Biochemist: The target is a type II toxin-antitoxin system HicA family toxin from Micrococcales.

Its sequence is: MKEAKRGEVEKFLREQGYSVASDKGDHTKWSKPGARSIPLPRHNRISPGVLRSIEKVIGHLPEEWK

The starting nanobody, numbered sequentially rather than by an antibody scheme, is: QVQLVESGGSLVQPGGSLRLSCAASGRTSSLINMGWFRQAPGKEREFVAAIDYDYGKTNYADSAKGRFTLSRDNTKNTVYLQMNSLKPDDTAVYYCAASEFDFGSTSEEYYDYWGQGTQVTVSS

In silico complex, binder last:
């Protein structure tokens, strides 16, 4: 699992039906009806650990991050 | 399903040290993030420290950096918070928290399991 640019992760979340529910503190909260919310760190790059947790919520990731 | 039990809270003098323990039991194999929050009287519960999915990477609140050390004993499903150079501002109920997810978040809403809390009092 590689790290990914925050903008690419945000694009993926929008494609999966998530939208920003709140934007405060160290994380931006992304929400989708019927799904667990995803607090995305404000860092320019998203760590492999966070990406694995996103995959656990959504069920898949872009192959280029693996 | 998962129970968290804290211990080690006590009354200490300023400058003193204290070690908190949190033991996890039940279906603990799914836990990948464990840590500590605290709530002082009249304040919101705040993040203190957590060990996350990133191979035991530890994240500390600014108020804890340099004074508190979080460690884990994987054989006992236990995390420890070593608190040194304690100040009256550290007086709070300390809560153990755990999650099956690791987003690096300091927000309590992303932790699934909580202990009952242990009181730490730093009295001048």
């Amino acid at each position: 699992m590689k790290e990914a640019k925050r903008g690419e992760v945000e694009k993926f979340l929008r494609e999966q039906g998530y939208s920003v529910a709140s934007d405060k503190g160290d994380h931006t909260k992304w929400s989708k009806p019927g799904a667990r919310s995803i607090p995305l760190p404000r860092h320019n790059r998203i760590s492999p650990g966070v990406l694995r947790s996103i995959e656990k919520v959504i069920g898949h990731l872009p192959e280029e991050w693996k | 399903q998962v129970q968290l039990v804290e211990s080690g809270g006590s009354l200490v003098q300023p400058g003193g040290s204290l070690r908190l323990s949190c033991a996890a039991s039940g279906r603990t194999s799914s836990l990948i993030n464990m840590g500590w929050f605290r709530q002082a009287p009249g304040k919101e519960r705040e993040f203190v420290a957590a060990i996350d999915y990133d191979y035991g990477k530890t994240n500390y609140a600014d108020s804890a950096k340099g004074r508190f050390t979080l460690s884990r004993d994987n054989t006992k499903n236990t995390v420890y918070l070593q608190m040194n150079s304690l100040k009256p501002d550290d007086t709070a109920v300390y809560y153990c928290a755990a999650s099956e997810f690791d987003f690096g978040s300091t927000s309590e809403e992303y932790y699934d399991y909580w202990g009952q809390g242990t009181q730490v009092t730093v009295s001048s």

All structures and binding effects here are computed, not measured.

What's the binding verdict on Phe101→Asp/Asp102→Met in the nanobody's CDR3?

Structural biologist: Very unfavorable: much weaker predicted binding. In the parent, our best design so far, Phe101 rests against target Arg36, Ser53, Lys56 and Val57, and Asp102 has a backbone hydrogen bond to target Ser53. The variant cannot be placed reliably. Trading a broad ring for a small carboxylate probably costs packing, though either substitution could be responsible.

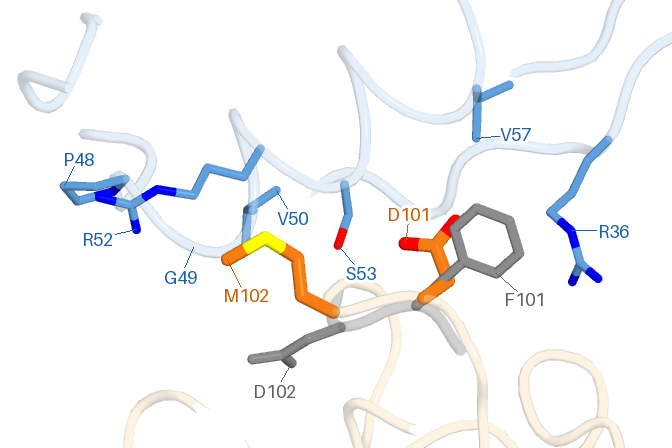
Phe101→Asp/Asp102→Met overlaid on the parent's pose, with old side chains gray, new ones orange, and target residues including Arg36, Ser53 and Val57 blue. Throughout, dashed lines are the polar contacts of just the one model drawn; a bond that most other predictions lack is treated as absent in the text.

Biochemist: What is the expected effect of Tyr53→Phe/Phe103→Ile?

Structural biologist: It is expected to diminish binding. Binder Tyr53, in CDR2, has no consistent contact. Phe103, in CDR3, lies against target Ile38, Pro39, Ser53 and Ile54 and has a backbone hydrogen bond to His27. That makes Phe103→Ile the likelier cause, although the variant's position on the target is uncertain.

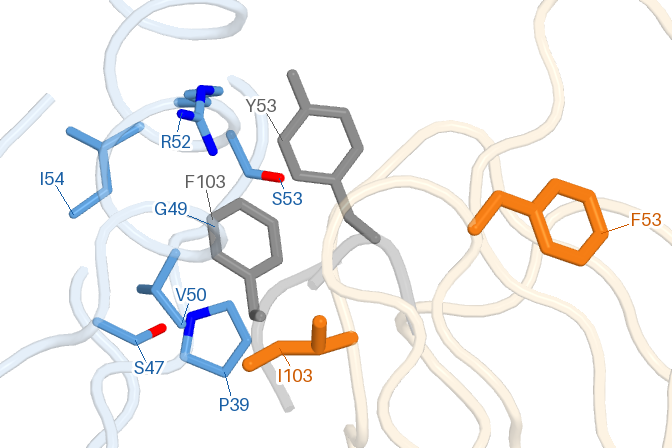
Tyr53→Phe/Phe103→Ile overlaid on the parent's pose, with target Pro39, Arg52, Ser53 and Ile54.

Biochemist: How would you tag Phe103→Ile alone: better, worse or tie?

Structural biologist: Worse, by prediction, and again without a dependable pose. This substitution is enough to hurt by itself. Isoleucine is still hydrophobic, but its shorter, branched side chain may not cover the surface around target Ile38 and Pro39 as a flat ring does.

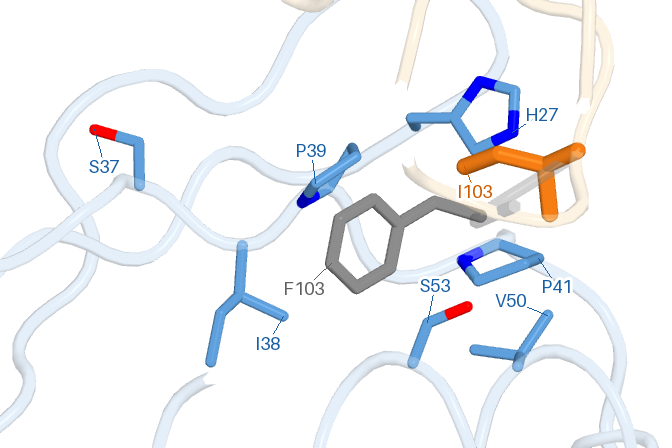
Phe103→Ile with target His27, Ile38, Pro39 and Ser53.

Biochemist: Is the Ser107→Asp variant a stronger or weaker binder than the parent?

Structural biologist: Neither: it is predicted to be about on par. Neither serine nor aspartate keeps a contact from this CDR3 position, so the added charge seems to find no partner. The starting design remains the parent.

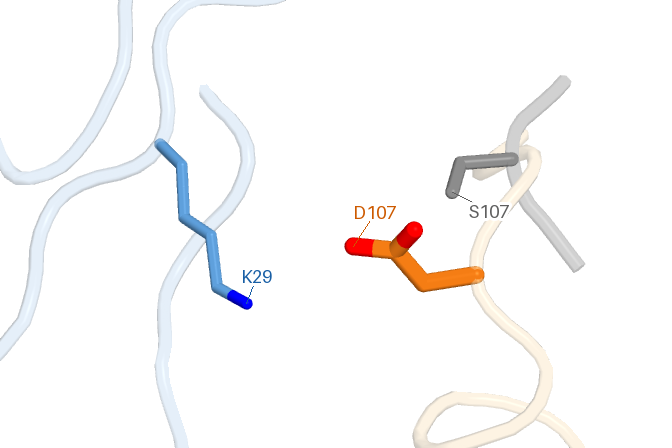
Ser107→Asp with target Lys29.

Biochemist: Would swapping the parent for Ser30→Asp/Gly104→Glu improve our binder?

Structural biologist: Yes, a predicted improvement, and this becomes the parent. Position 30, in CDR1, only grazes target Lys56 before and after. Glu104, in CDR3, keeps glycine's backbone hydrogen bond to target His27, adds a hydrogen bond to Ser47 and packs against Val50. Binder Tyr55 also settles against target Pro48 and Gly49. Having a side chain at 104 to reach the start of the target helix is a plausible explanation, but the substitutions come together, so neither can take the credit.

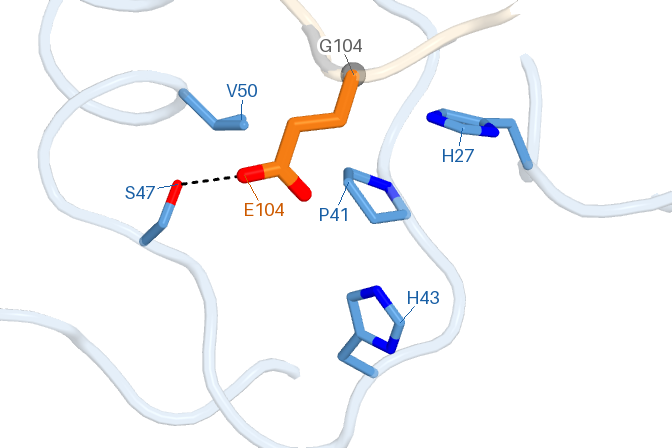
Gly104→Glu with target His27, Ser47 and Val50.

Biochemist: What's the verdict on Phe103→Ile/Ser107→Asp/Tyr110→Phe?

Structural biologist: Unfavorable: weaker computed binding. In the parent, Phe103 still sits against target Ile38, Pro39, Ser53 and Ile54. Farther along CDR3, Ser107 has no regular partner and Tyr110 touches target Pro39. The variant's contacts are too uncertain to read, but the earlier single substitution casts suspicion on Phe103→Ile.

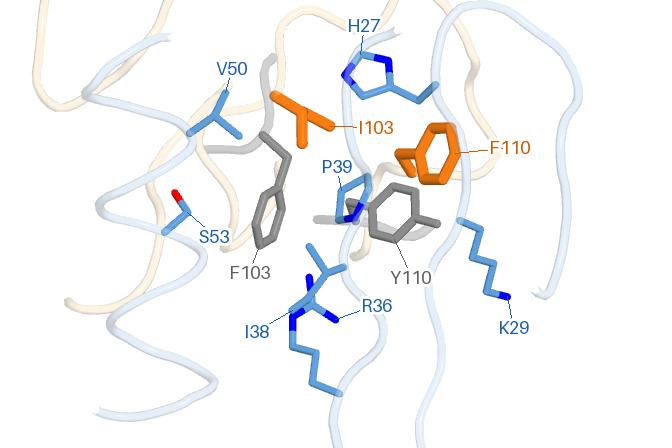
Phe103→Ile/Tyr110→Phe with target His27, Lys29, Ile38 and Pro39.

Biochemist: What should we expect from Phe103→Ile by itself on this parent?

Structural biologist: It is expected to diminish binding greatly. No clear binding mode emerges, so Asp30 and Glu104 do not seem to make the ring's packing dispensable. The contacts do not explain why the loss is larger here than alongside Ser107→Asp/Tyr110→Phe.

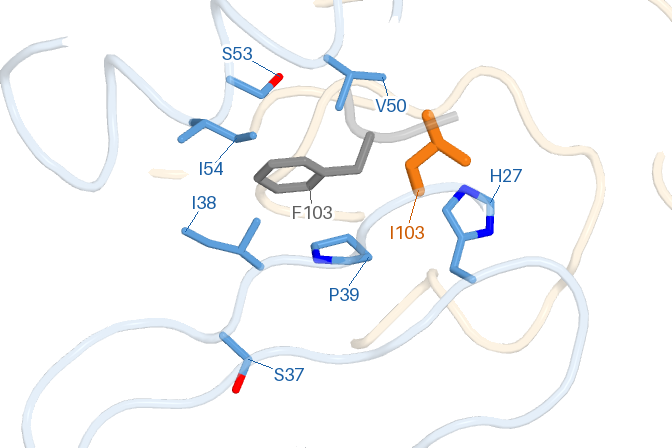
Phe103→Ile with target Ile38, Pro39, Ser53 and Ile54.

Biochemist: Better, worse or tie for Ile32→Asn?

Structural biologist: Worse, as modelled. This CDR1 residue just brushes target Ser53 and Lys56 in both forms, so direct contacts offer no explanation. Perhaps the hydrophobic isoleucine supports the neighboring binder loops in a way that polar asparagine cannot.

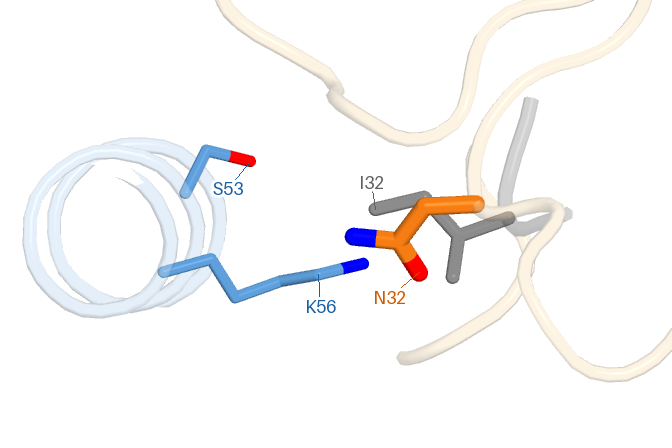
Ile32→Asn with target Ser53 and Lys56.

Biochemist: Is Phe101→Ser/Glu104→Gly/Tyr110→Lys stronger or weaker than the parent?

Structural biologist: Much weaker in the prediction, with no trustworthy placement. It removes the ring lying against target Arg36, Ser53, Lys56 and Val57, the glutamate reaching Ser47 and Val50, and the ring on Pro39. Serine and glycine offer little packing surface, and lysine brings positive charge toward an already basic site. Any of these could contribute.

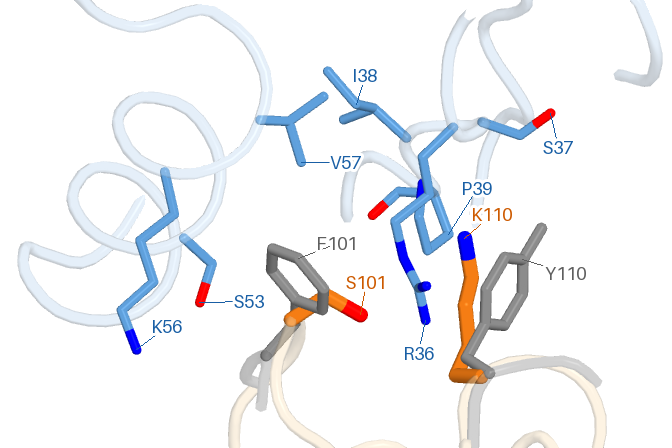
Phe101→Ser/Tyr110→Lys overlaid on the parent's pose, with target Arg36, Pro39, Lys56 and Val57.

Biochemist: Would moving to Ser105→Thr improve on the parent?

Structural biologist: Yes, it is a computed improvement and is carried forward. In the parent, Ser105 of CDR3 simply leans on target His27. Thr105 hydrogen-bonds to target Asp26 and His27 and packs against Pro39. Nearby, binder Thr106 gains a backbone hydrogen bond to Asp26 and binder Tyr110 meets His27, while binder Phe103 and Glu104 lose their backbone bonds to His27. Threonine keeps the hydroxyl and adds a methyl group, which may both supply packing and steer the loop toward Asp26.

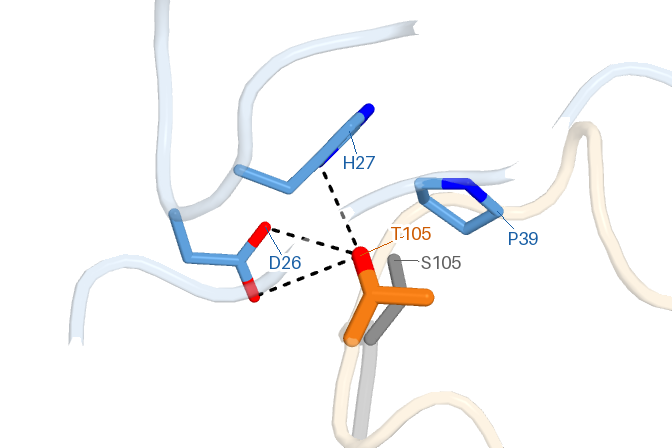
Ser105→Thr with target Asp26, His27 and Pro39.

Biochemist: What's your verdict on Asp54→Ser/Ser99→Gly/Phe101→Tyr?

Structural biologist: Unfavorable: binding is predicted to weaken. Replacing Asp54 in CDR2 removes a salt bridge with target Arg52, and Gly99 in CDR3 loses serine's faint touch on target Arg36. Tyr101 keeps the same partners as phenylalanine. Binder Thr105 and Thr106 also lose their hydrogen bonds to the target, while the older backbone bonds to His27 return. The missing charge pair or a looser loop could be responsible, but no substitution is isolated.

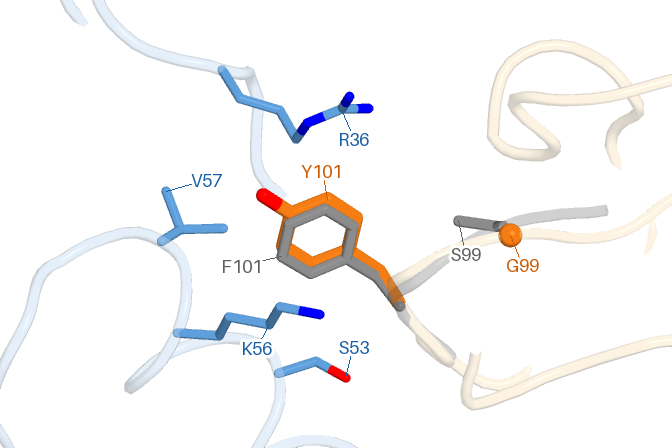
Ser99→Gly/Phe101→Tyr with target Arg36, Ser53, Lys56 and Val57.

Biochemist: In short, what is the expected effect of Tyr110→Phe?

Structural biologist: Essentially none is expected, so the parent stays. Both rings lie against target His27, Ser37 and Pro39, and phenylalanine also touches Lys29. This suggests that the ring does the packing here and the hydroxyl adds little.

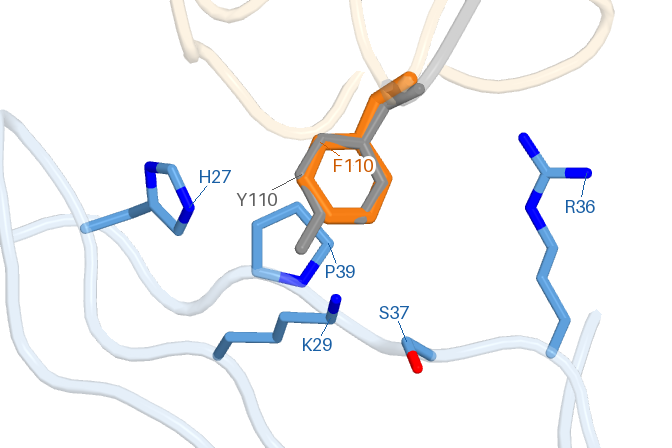
Tyr110→Phe with target His27, Lys29, Ser37 and Pro39.

Biochemist: Which tag fits Phe101→Leu/Thr105→Ala: better, worse or tie?

Structural biologist: Worse, by a large predicted margin. Leu101 still reaches target Arg36, Ser53, Lys56 and Val57, though it has less surface to offer. Ala105 touches target His27 and Pro39 but loses threonine's hydrogen bonds to Asp26 and His27. Binder Thr106 lets go of Asp26 and Tyr110 of His27, although Phe103 regains its backbone bond to His27. The missing hydroxyl at 105 is a plausible cause, but the leucine may share the blame.

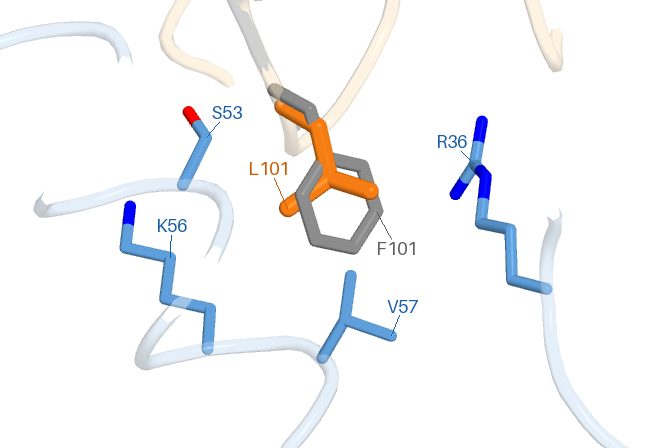
Phe101→Leu with target Arg36, Ser53, Lys56 and Val57.

Biochemist: Is Leu31→Ile/Tyr53→Phe/Tyr110→Phe a stronger or weaker binder?

Structural biologist: Stronger, as predicted, and all three substitutions enter the parent. Binder positions 31 in CDR1 and 53 in CDR2 have no lasting target contact before or after. Phe110 again adds target Lys29 to its packing against His27, Ser37 and Pro39, but alone that substitution is a tie. The gain therefore seems to need at least one of the others, perhaps through loop shape. The contacts do not show how.

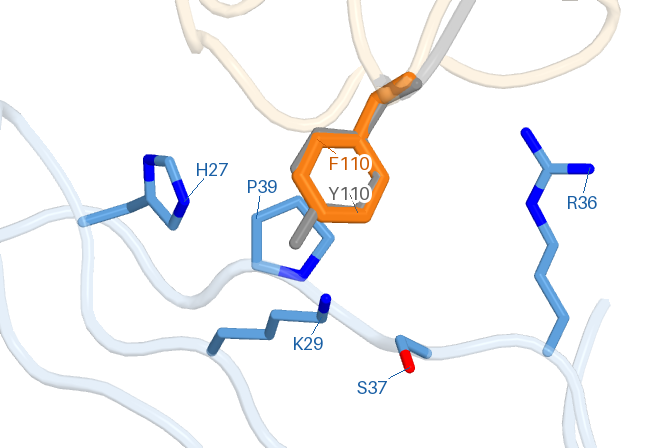
Tyr110→Phe beside target His27, Lys29, Arg36, Ser37 and Pro39.

Biochemist: Would replacing the parent with Tyr55→Ser/Ser99→Asn/Glu100→Ile be an improvement?

Structural biologist: No, a major predicted setback. Tyr55, in CDR2, covers target Pro48 and Gly49 and hydrogen-bonds to Arg52, a span that serine is probably too short to match. In CDR3, Ser99 has no consistent contact, and Glu100 has a backbone hydrogen bond to target Lys56. The variant has no reliable pose, so I cannot apportion the loss.

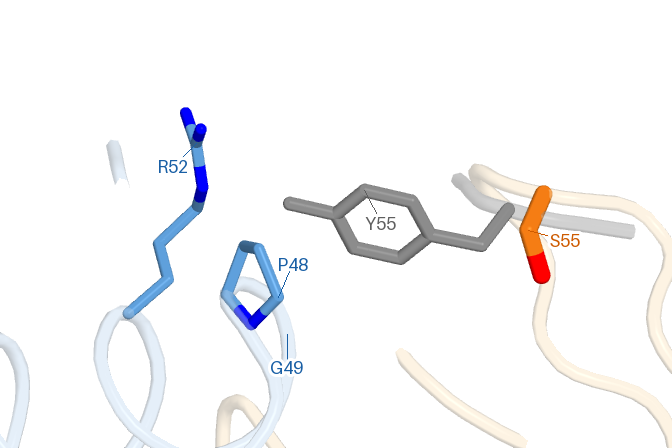
Tyr55→Ser overlaid on the parent's pose, with target Pro48, Gly49 and Arg52.

Biochemist: And the binding verdict on Ser99→Leu?

Structural biologist: Strongly unfavorable: far weaker modelled binding. Where serine has no steady partner, leucine just grazes target Arg36. Elsewhere, binder Phe103 loses its packing against target Ile54, while binder Asp54 gains a salt bridge with target Arg52. These shifts hardly explain so large a drop. Extra bulk at the base of CDR3 may disturb how the loop sits.

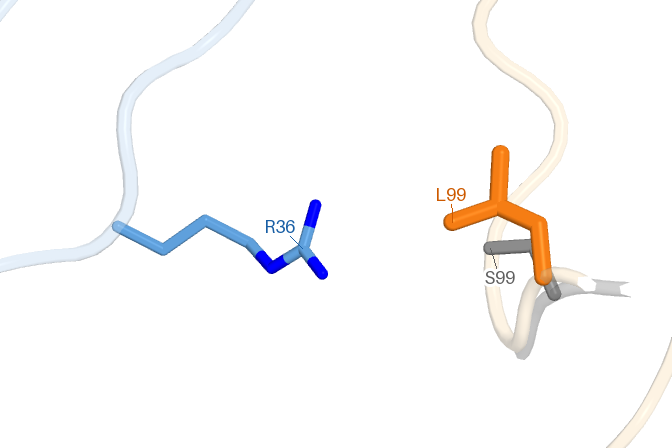
Ser99→Leu with target Arg36.

Biochemist: What effect is expected from Phe101→Glu?

Structural biologist: Binding is expected to fall sharply. The parent's ring rests on target Arg36, Ser53, Lys56 and Val57, whereas the variant finds no convincing placement. A carboxylate might look suited to arginine and lysine, but those side chains also have long hydrocarbon stems. Together with valine, they seem to form a patch that favors nonpolar packing over an opposite charge.

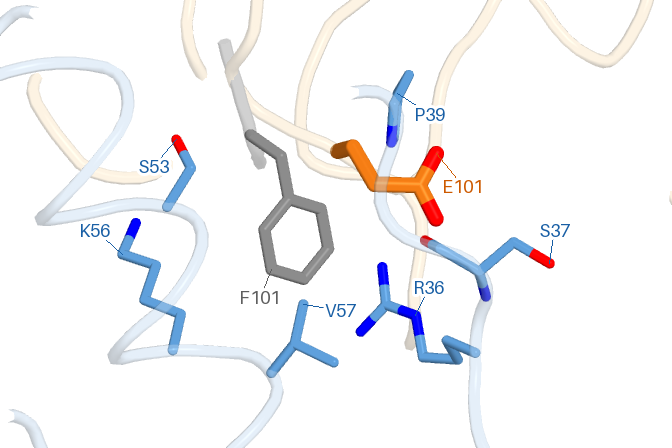
Phe101→Glu with target Arg36, Ser53, Lys56 and Val57.

Biochemist: Is Glu104→Gln better, worse or a tie?

Structural biologist: Better, by prediction, and it becomes the parent. Gln104 gives up glutamate's hydrogen bond to target Ser47 and its packing on Val50, and only brushes Asp26. Meanwhile, binder Phe101 leaves target Arg36 and Lys56 for Ile38, Pro39 and Val50, and binder Glu100 loses its backbone bond to Lys56. My inference is that removing the charge lets CDR3 resettle, with Phe101 in a more hydrophobic seat.

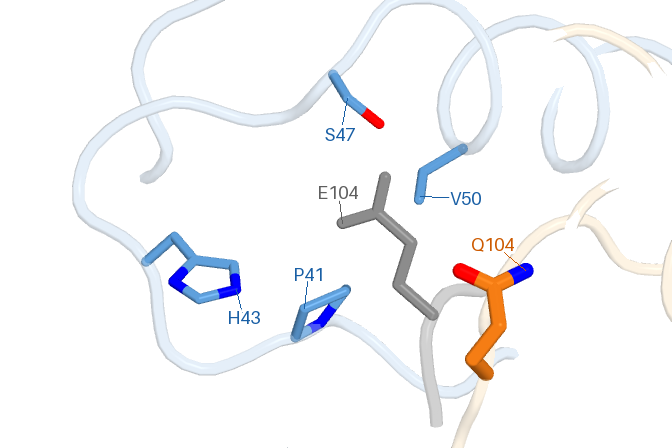
Glu104→Gln with target Pro41, His43, Ser47 and Val50.

Biochemist: Is Glu100→Tyr/Phe103→Tyr/Asp112→Trp stronger or weaker than that parent?

Structural biologist: Far weaker, as computed, with no well-defined pose. In the parent's CDR3, Glu100 lightly touches target Arg36 and Ser53, Phe103 now lies against target Asp26, His27, Pro39 and Pro41, and Asp112 forms a salt bridge with Arg36. Tryptophan cannot keep that bridge, and all three substitutions add bulk, so lost charge pairing and crowding are both possible causes.

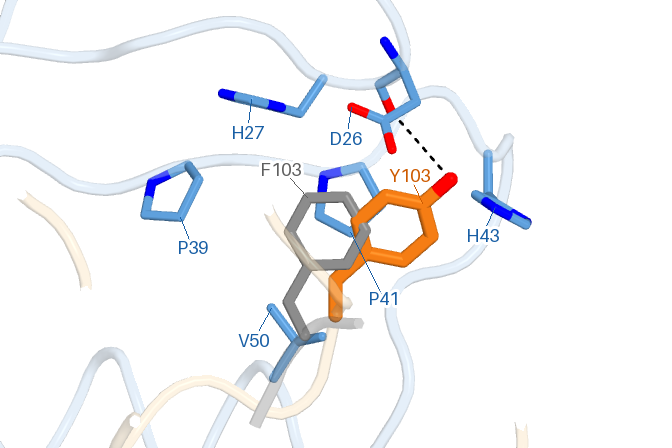
Phe103→Tyr with target Asp26, His27, Pro39 and Pro41.

Biochemist: Which design is best overall?

Structural biologist: The one carrying Ser30→Asp/Leu31→Ile/Tyr53→Phe/Gly104→Gln/Ser105→Thr/Tyr110→Phe. It is predicted to bind far better than the starting nanobody, and its interface is modelled with confidence.

Its sequence is: QVQLVESGGSLVQPGGSLRLSCAASGRTSDIINMGWFRQAPGKEREFVAAIDFDYGKTNYADSAKGRFTLSRDNTKNTVYLQMNSLKPDDTAVYYCAASEFDFQTTSEEFYDYWGQGTQVTVSS

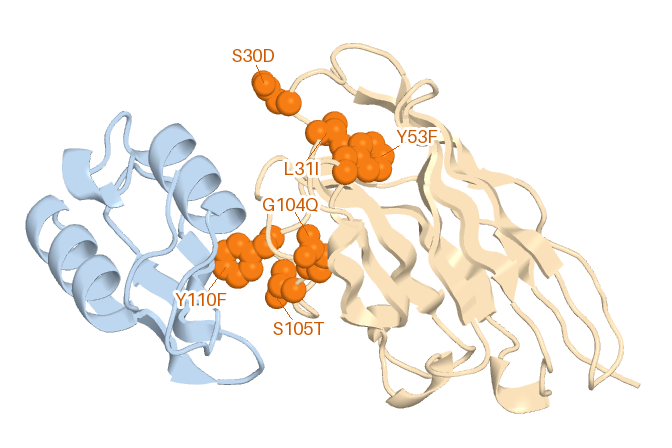
The whole final complex, with the target pale blue, the binder pale orange and side chains that differ from the start as orange spheres.

Biochemist: So what does this target want from a binder?

Structural biologist: The predictions favor a CDR3 that lays aromatic rings around target Pro39 and the adjacent helix. Binder Phe101 sits against target Ile38, Pro39, Val50, Ser53, Ile54 and Val57, and binder Phe103 covers target Asp26, His27, Pro39 and Pro41. At binder position 110, phenylalanine and tyrosine serve about equally.

Around those rings, they favor threonine at 105, which joins Thr106 in hydrogen-bonding to target Asp26, and neutral glutamine over glutamate at 104. The best design also keeps salt bridges from binder Glu109 to target Lys29 and from binder Asp112 to target Arg36, plus hydrogen bonds from binder Tyr55 to target Arg52 and, through the backbone, from binder Asp102 to target Ser53. No variant isolates what those are worth.

The predictions argue against an acidic residue at binder position 101, isoleucine at 103, leucine at 99 and asparagine at 32. Every variant that replaces Phe101, Phe103 or Ser99 fares worse, though many carry other substitutions too. Ser99 and Ile32 scarcely meet the target, yet the predictions favor keeping both, possibly because they support the loop that does.